Researcher: The target is a CENP-V/GFA domain-containing protein from Geminigeraceae.

Target sequence: MSSYSCICGKVKVEYSGNPMFVAYCHCVECRKTCAAPYFHGSGFPKDNVKIVNGESTGSFAAKQMPRHFCKDCGTYVYGNAGEFYVLPCGLMDKPPAAQFHIWTSEKAIPVLPEDGLPRFEQGPK

Starting binder: QNEMEYLFEEMDFTNARDIENFIELFRRWLRENREHLSPEEREELAELAREAREKLEELKRRQ

The two are predicted to dock like this:
């Protein structure tokens, strides 16, 4: 079992098992959520994830999914995609390797790294 | 459900380039995993390959 926390330590996310997918997402919503040129995220079934002290999160309904932040420190801690959670890999001590790039049509970086990963101009519905 | 089937259903393929990239990923995945596939899994993946190629041809006709 693995875990990460927000900057201030109040919210902790515990997760287990293999991810359903691991991606670099270039969509504008992810870039704004994280204030980053792209987002390294991983989907986990909800049964494999425990949100500890989740009452300390705030959330907002974004276009793609509700997104949860620590109310005190602002750390983006997870997205709620219905049947699974999307976990920010940047908060993990050992983030899983990305398997592909999605939403490259919205990329902020003019040239993507030559990492050999498949690239999709669009992404999940 | 197989990983490639799951990915195919999650991706909203609306252009030919994205589905071409999926087909290439699928071919590489098959090469690496063939020895571990049951006959039932191989049959399901053959159906996926047909569906992916039909979708590709559909998208090419729209271009």
């Amino acid at each position: 079992m693995s875990s990460y926390s927000c900057i201030c330590g109040k919210v902790k996310v515990e997760y287990s098992g293999n991810p359903m997918f691991v991606a670099y997402c270039h969509c504008v919503e992810c870039r704004k959520t994280c204030a980053a040129p792209y987002f390294h995220g991983s989907g986990f079934p909800k049964d494999n994830v425990k949100i500890v002290n989740g009452e300390s999160t705030g959330s907002f309904a974004a276009k793609q999914m509700p997104r949860h932040f620590c109310k005190d420190c602002g750390t983006y801690v997870y997205g709620n995609a219905g049947e699974f959670y999307v976990l920010p890999c940047g908060l993990m001590d050992k983030p899983p390797a990305a398997q592909f790039h999605i939403w490259t049509s919205e990329k902020a970086i003019p040239v993507l790294p030559e990492d050999g990963l498949p690239r999709f101009e669009q992404g999940p519905k | 459900q197989n990983e490639m089937e799951y990915l195919f259903e999650e991706m909203d393929f609306t252009n030919a380039r994205d589905i071409e990239n999926f087909i290439e990923l699928f071919r590489r995945w098959l090469r690496e995993n063939r020895e571990h596939l049951s006959p039932e899994e191989r049959e399901e993946l053959a159906e996926l390959a047909r569906e992916a190629r039909e979708k590709l041809e559909e998208l090419k006709r729209r271009q």

Modeller: Every structure and binding outcome here is a computed prediction, not a measurement.

Researcher: What does Tyr6Phe/Asn21Ala/Glu41Asp do to the binder?

Modeller: Predicted binding is reduced, so the starting design remains the parent sequence. The swaps remove a hydroxyl in helix 1, an amide in helix 2 and a methylene in helix 3. Neither design docks convincingly, so no contacts explain the difference.

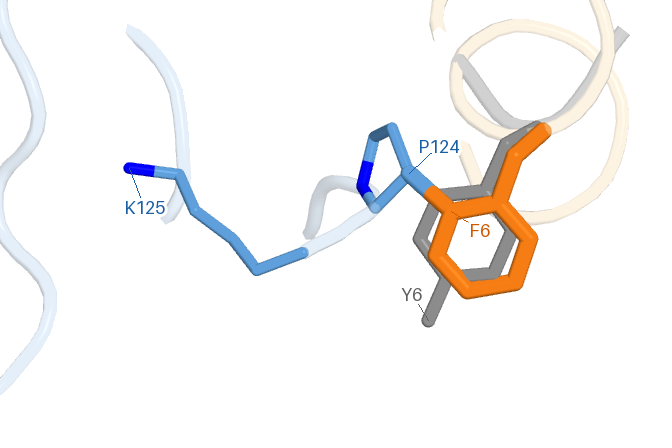
Tyr6Phe near target Pro124 and Lys125, with the old binder overlaid on the new pose (old side chain gray, new orange, target residues blue). Throughout, dashed lines are the polar contacts of just the one model drawn; the text counts only contacts that most of the models share.

Researcher: And Glu10Gln/Phe22Ile/Arg28Glu?

Modeller: This is a poorer predicted binder. Helix 1 loses a negative charge, while helix 2 loses an aromatic ring and has a charge reversed. Its placement on the target stays uncertain.

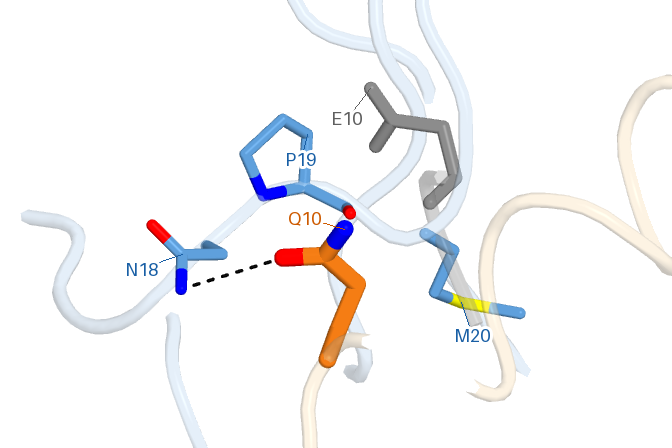
Glu10Gln near target Asn18, Pro19 and Met20, with the old binder overlaid on the new pose.

Researcher: How about Asn15Asp/Asn21Asp/Phe22Ile?

Modeller: Computed binding goes down. The loop and helix 2 each gain an acid, and the ring at 22 goes again, but there is no reliable pose to interpret.

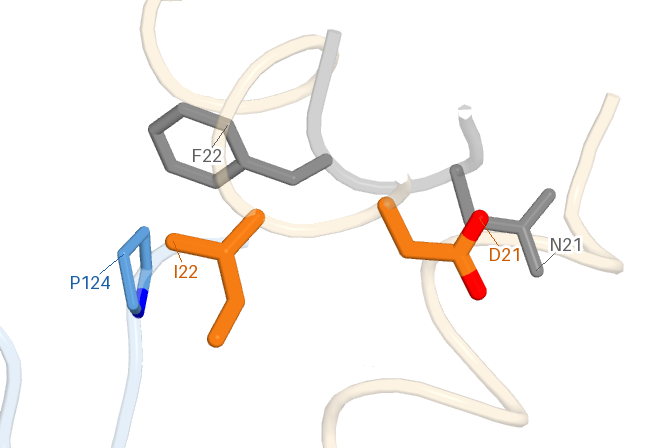
Asn21Asp and Phe22Ile near target Pro124, with the old binder overlaid on the new pose.

Researcher: What comes of Tyr6Met/Phe13His/Asp18Phe?

Modeller: Predicted affinity is lower. Position 6 becomes flexible, the loop more polar and helix 2 more hydrophobic, without a definite binding mode emerging.

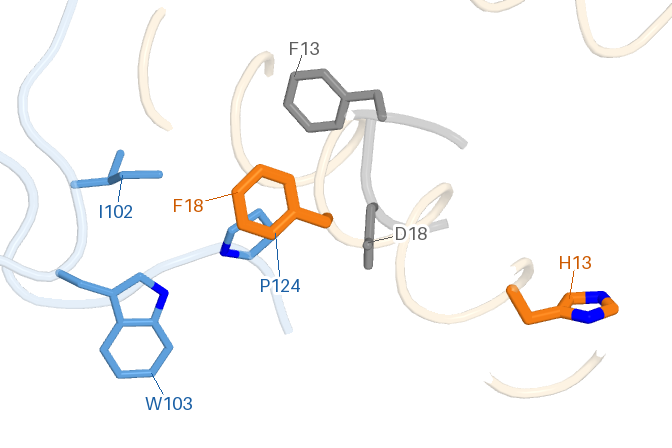
Asp18Phe and Phe13His near target Ile102, Trp103 and Pro124, with the old binder overlaid on the new pose.

Researcher: And Tyr6Met/Phe13Trp/Arg17His?

Modeller: The modelled interaction gets weaker. The loop carries a larger ring and helix 2 gives up a positive charge. Again the docking is too uncertain to supply a reason.

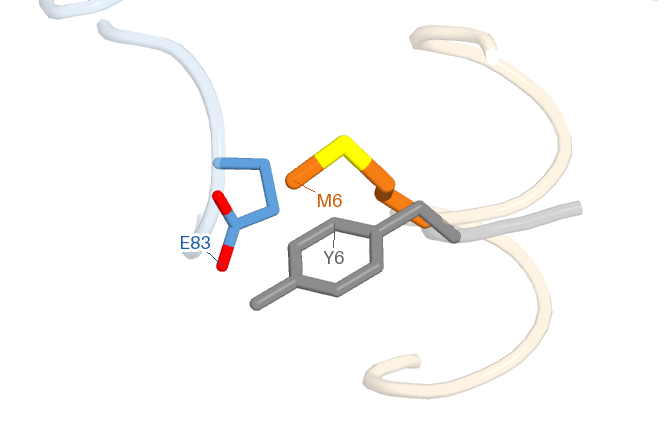
Tyr6Met near target Glu83, with the old binder overlaid on the new pose.

Researcher: What about Tyr6Asn/Glu10Arg/Asp18Thr?

Modeller: Predicted binding is reduced. Helix 1 trades a ring for an amide and an acid for a base, and helix 2 loses an acid. The binder still finds no clear site.

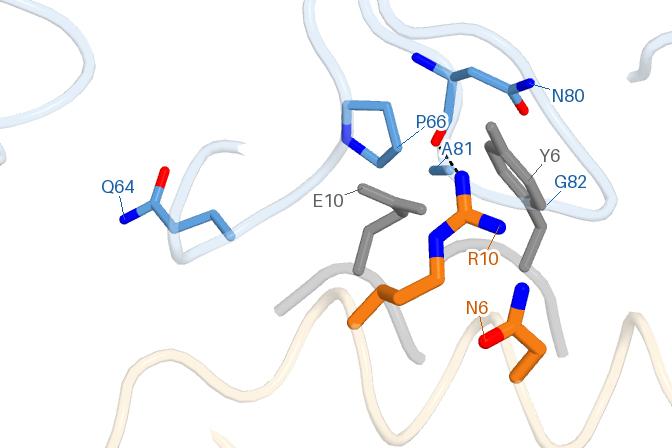
Glu10Arg and Tyr6Asn near target Gln64, Pro66, Asn80, Ala81 and Gly82, with the old binder overlaid on the new pose.

Researcher: How does Asn15Asp/Arg17Leu/Asp18Trp fare?

Modeller: It is a poorer predicted binder. An acid enters the loop and two charged residues in helix 2 turn hydrophobic, yet the pose remains unresolved.

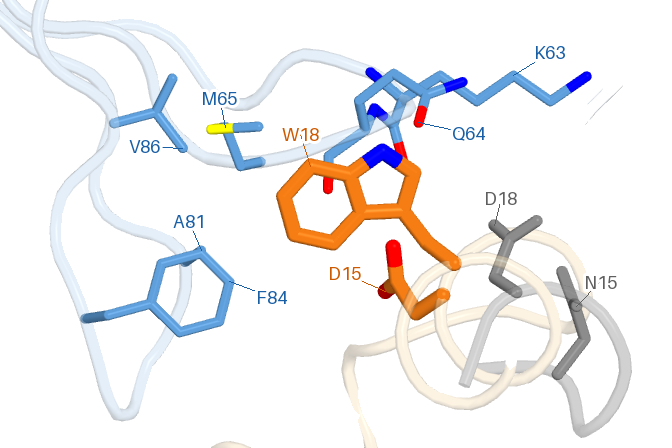
Asp18Trp and Asn15Asp near target Lys63, Gln64, Met65, Ala81, Phe84 and Val86, with the old binder overlaid on the new pose.

Researcher: And Glu3Gln/Glu10Leu/Thr14Asp?

Modeller: Predicted binding is improved, and this becomes the parent sequence. A defined pose appears. In helix 1, Leu10 nestles against target Phe21, Phe84 and Pro124, and its backbone hydrogen-bonds to that of target Lys125. Binder Gln3 hydrogen-bonds to the target's Met20 backbone, and Asp14 in the loop to target Gln122. Leucine plausibly suits this hydrophobic patch better than glutamate, which is costly to bury, though the three swaps are not separated.

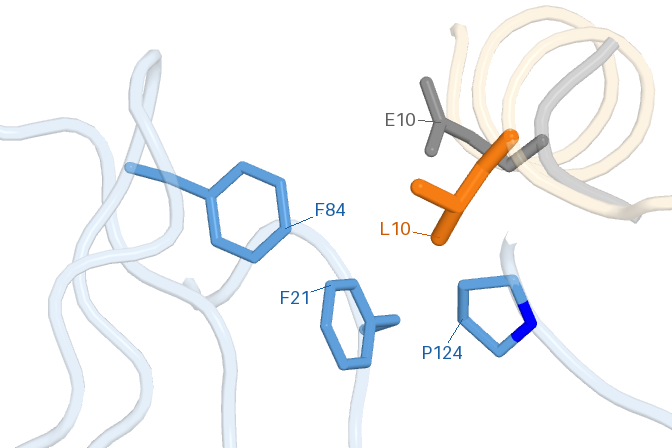
Glu10Leu with target Phe21, Phe84 and Pro124.

Researcher: What does Asn21Phe/Phe22Leu do?

Modeller: Computed binding goes down sharply, and the defined pose is lost. In the parent sequence, both helix 2 residues lean on target Phe120, and Asn21 hydrogen-bonds to the target's Arg119 backbone. A ring at 21 may crowd that loop, or leucine may fill less space than Phe22.

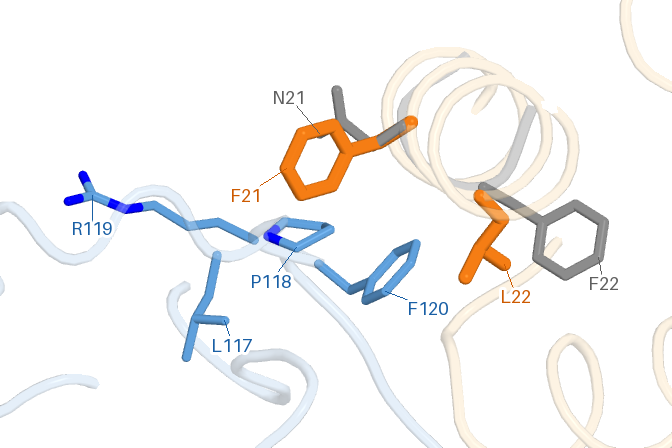
Asn21Phe and Phe22Leu, overlaid on the earlier pose, with target Leu117, Pro118, Arg119 and Phe120.

Researcher: And Gln3Met/Asp18Asn/Asn21Gln?

Modeller: Predicted affinity is much lower, with no dependable docking. Methionine cannot replace Gln3's side-chain hydrogen bond, and glutamine lengthens position 21. The parent sequence's Asp18 lies against target Phe120 and Glu121 and hydrogen-bonds to the backbone of target Glu121 and Gln122. Asparagine would relieve the repulsion from that glutamate, but may accept those bonds less well.

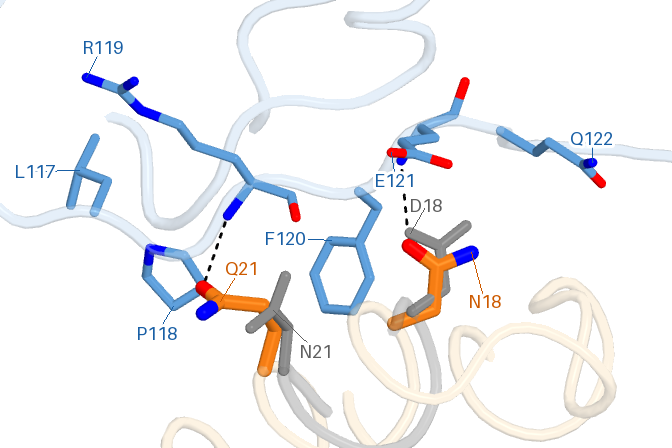
Asp18Asn and Asn21Gln with target Leu117 through Gln122.

Researcher: What about Gln3Met/Leu7Gln/Leu10Phe?

Modeller: The modelled interaction gets far weaker, and the pose dissolves. Besides losing Gln3's amide, helix 1 turns polar where Leu7 meets target Phe100, and bulkier where Leu10 fits among target Phe21, Phe84 and Pro124. Any of these could be responsible.

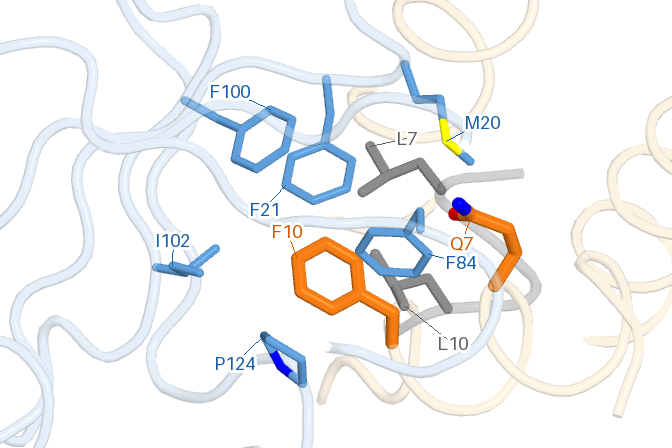
Leu10Phe and Leu7Gln with target Met20, Phe21, Phe84, Phe100, Ile102 and Pro124.

Researcher: And Glu9Arg alone?

Modeller: Predicted affinity is higher, so Arg9 joins the parent sequence. Glu9, in helix 1, only grazes target Lys125, and arginine makes no lasting target contact. Elsewhere, binder Asp14 gains a salt bridge to that lysine. Binder Leu10 and Asp12 lose backbone hydrogen bonds to target Lys125 and Gly123 respectively, and Asp12 eases away from the lysine. The benefit looks indirect, perhaps from removing an acid that competes for the lysine.

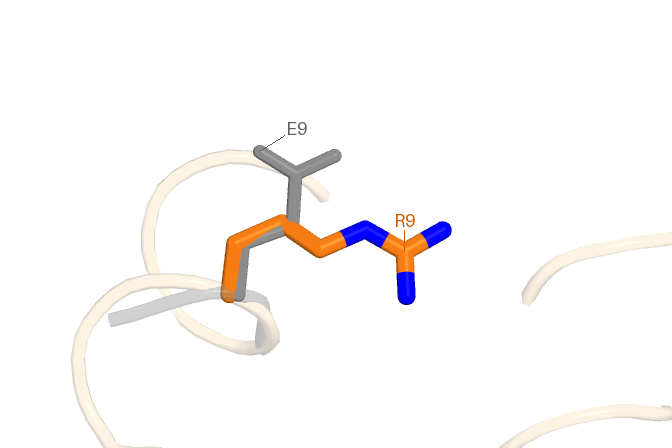
Glu9Arg, with no target residue close enough to draw.

Researcher: How does Tyr6Phe/Asn21Ala fare here?

Modeller: It is a better predicted binder, and both swaps are kept. Tyr6 touches only target Met20, whereas Phe6 also reaches target Phe21 and Phe84, suggesting that the ring settles in better without its hydroxyl. Binder Ala21 gives up the hydrogen bond to target Arg119 but still touches target Phe120, and binder Gln3 regains its bond to the target's Met20 backbone. The same pair, alongside Glu41Asp, reduced predicted binding in the starting design, so it may need an established interface.

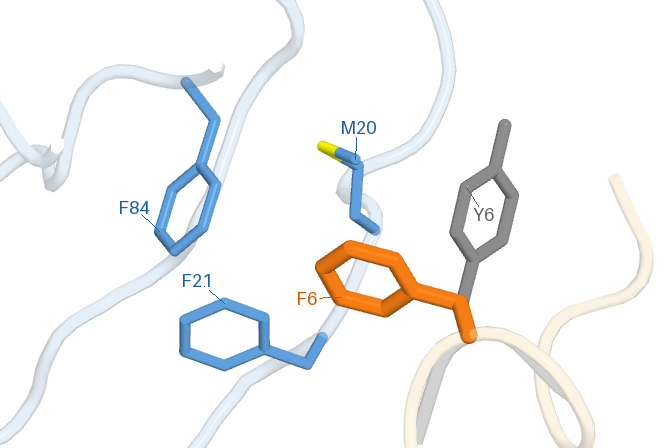
Tyr6Phe with target Met20, Phe21 and Phe84.

Researcher: What comes of Phe6His/Leu10Pro/Arg17Lys?

Modeller: Predicted binding is greatly reduced. His6 and Pro10 hold none of their predecessors' hydrophobic contacts, and proline probably distorts helix 1. Binder Leu7 loses target Phe100, and Met11 loses target Ile102 and Phe120. Binder Phe8 now meets target Phe100 and Pro124, and Asp12 meets that proline too, apparently without compensating. Lys17 keeps the arginine's salt bridge to target Glu121, making it the least likely culprit.

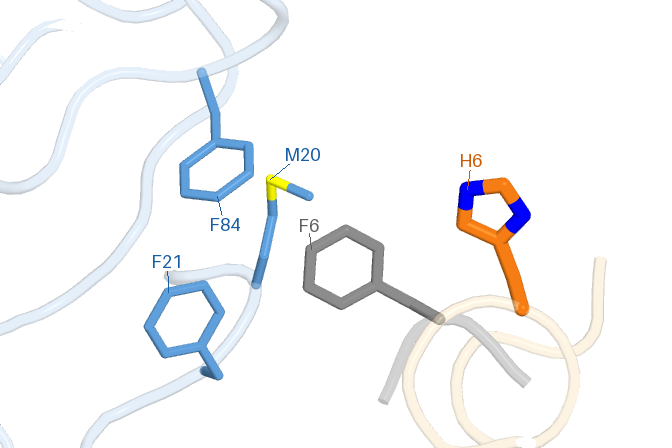
Phe6His with target Met20, Phe21 and Phe84.

Researcher: And Gln3Leu/Asp14Asn/Asp18Arg?

Modeller: Computed binding goes down steeply, leaving no trustworthy pose. Leu3 has no amide for the target's Met20 backbone, and Asn14 has no charge to pair with target Lys125. Arg18 might seem to complement target Glu121, but its side chain cannot accept backbone hydrogen bonds as aspartate can.

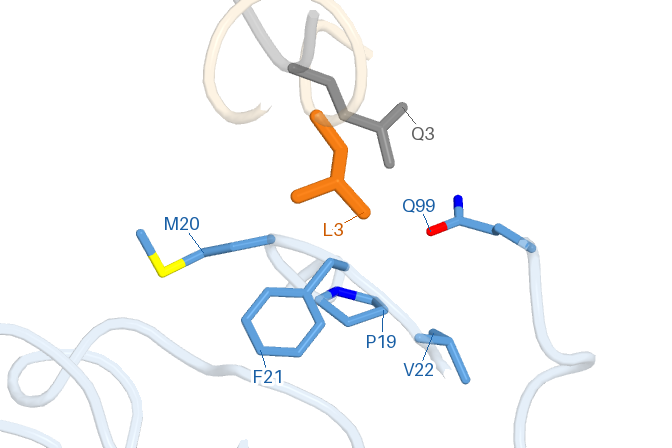
Gln3Leu, overlaid on the earlier pose, with target Pro19, Met20, Phe21, Val22 and Gln99.

Researcher: What about Leu7Gly/Asp12Gly/Phe13Ser?

Modeller: This is a far poorer predicted binder, with no settled position. Gly7 removes the side chain resting on target Phe21 and Phe100 and may loosen helix 1. In the binder's loop, Asp12 only brushes target Lys125, while Phe13 lies against target Phe120.

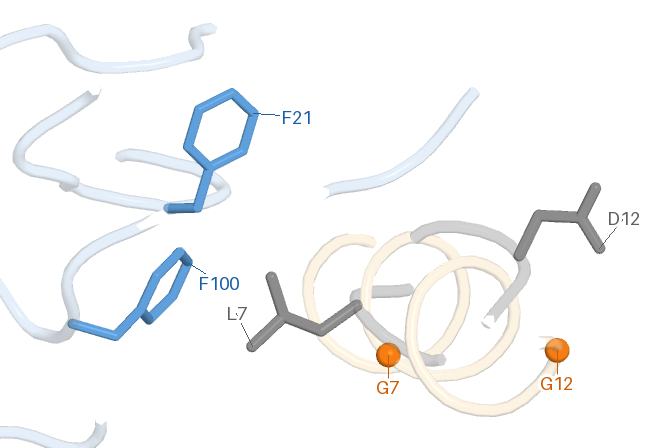
Leu7Gly and Asp12Gly with target Phe21 and Phe100.

Researcher: And Asp12Gly/Phe13Pro/Arg17Lys?

Modeller: The modelled interaction gets stronger, and all three enter the parent sequence. Gly12 still brushes target Lys125, and Lys17 preserves the salt bridge to target Glu121. Pro13 loses the contact with target Phe120, and binder Asp14 loses its salt bridge, so the contacts don't explain the gain. Glycine and proline may favor a suitable turn. Since the ring at 13 is dispensable here, Leu7Gly looks the likelier problem in the previous variant.

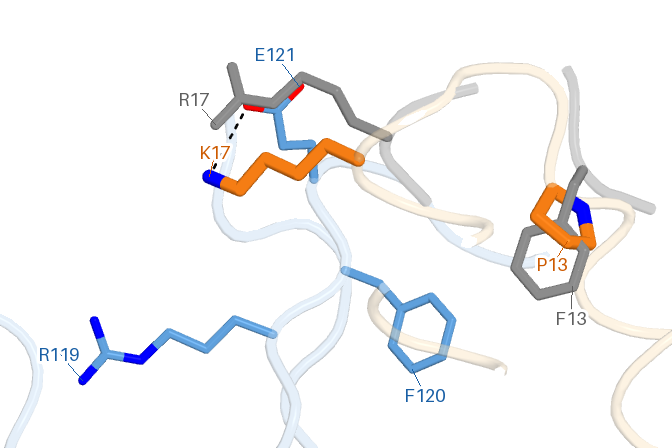
Arg17Lys and Phe13Pro with target Arg119, Phe120 and Glu121.

Researcher: What does Met11Leu/Ala16Pro/Glu47Ala do?

Modeller: Predicted binding is essentially unchanged, so the parent sequence stays. Leu11, in helix 1, keeps methionine's contacts with target Phe120 and Pro124, but exchanges target Ile102 and Gly123 for Phe100, perhaps an even trade. Positions 16 and 47, in helices 2 and 3, have no lasting target contact either way.

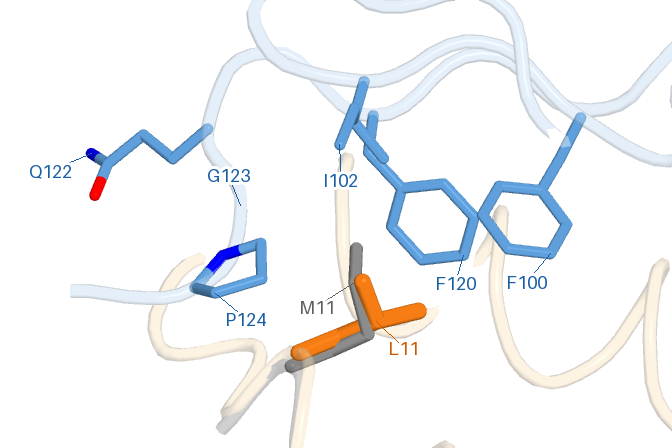
Met11Leu with target Phe100, Ile102, Phe120, Gln122, Gly123 and Pro124.

Researcher: And Glu24Ala/Glu57Ala?

Modeller: Predicted affinity is about the same, and neither swap is kept. In helix 2, Ala24 touches target Pro118 as glutamate does, suggesting the charge is unnecessary. Position 57, in helix 3, stays clear of the target.

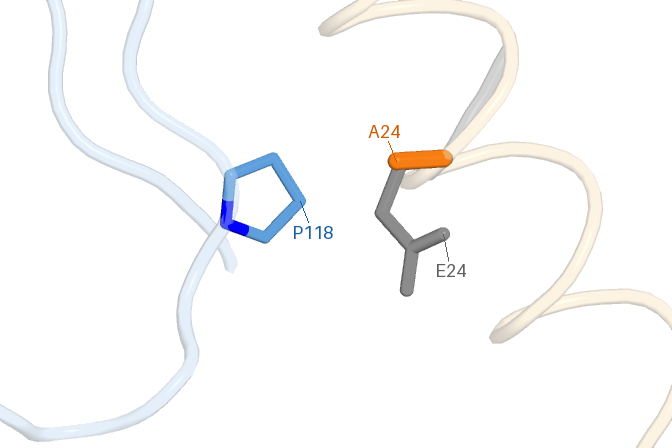
Glu24Ala with target Pro118.

Researcher: Which design comes out best overall?

Modeller: The one carrying Glu3Gln/Tyr6Phe/Glu9Arg/Glu10Leu/Asp12Gly/Phe13Pro/Thr14Asp/Arg17Lys/Asn21Ala. It is a far better predicted binder than the start, with a confidently modelled interface.

Final binder: QNQMEFLFRLMGPDNAKDIEAFIELFRRWLRENREHLSPEEREELAELAREAREKLEELKRRQ

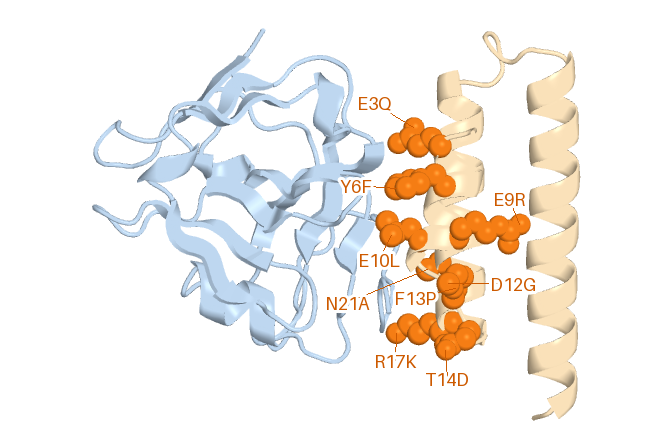
The final complex, with the target pale blue, the binder pale orange and side chains that differ from the start as orange spheres.

Researcher: So what does this target want from a binder?

Modeller: The predictions favor two helices covering a hydrophobic surface. From helix 1, Phe6, Leu7 and Leu10 gather around target Phe21, reaching Met20, Phe84, Phe100 and Pro124 between them. The binder's position 11 takes methionine or leucine against target Phe120 and Pro124. From helix 2, a small Ala21, an aromatic Phe22 and an aliphatic Leu25 meet target Phe120, with Leu25 also touching target Phe100 and Pro118.

Around this core, they favor polar side chains that engage the target's backbone: binder Gln3 to Met20, binder Asp18 to Glu121 and Gln122, and binder Arg28 to Gly116. A positive residue at 17 pairs with target Glu121. Arg9 and the Gly12 and Pro13 pair seem to help indirectly, while positions 16, 24, 47 and 57 appear tolerant.

The predictions argue against polar residues or glycine at 7, histidine at 6, proline or extra bulk at 10, large side chains at 21, shrinking Phe22, and replacing Gln3 or Asp18. Those warnings all come from combined swaps, so each is an inference.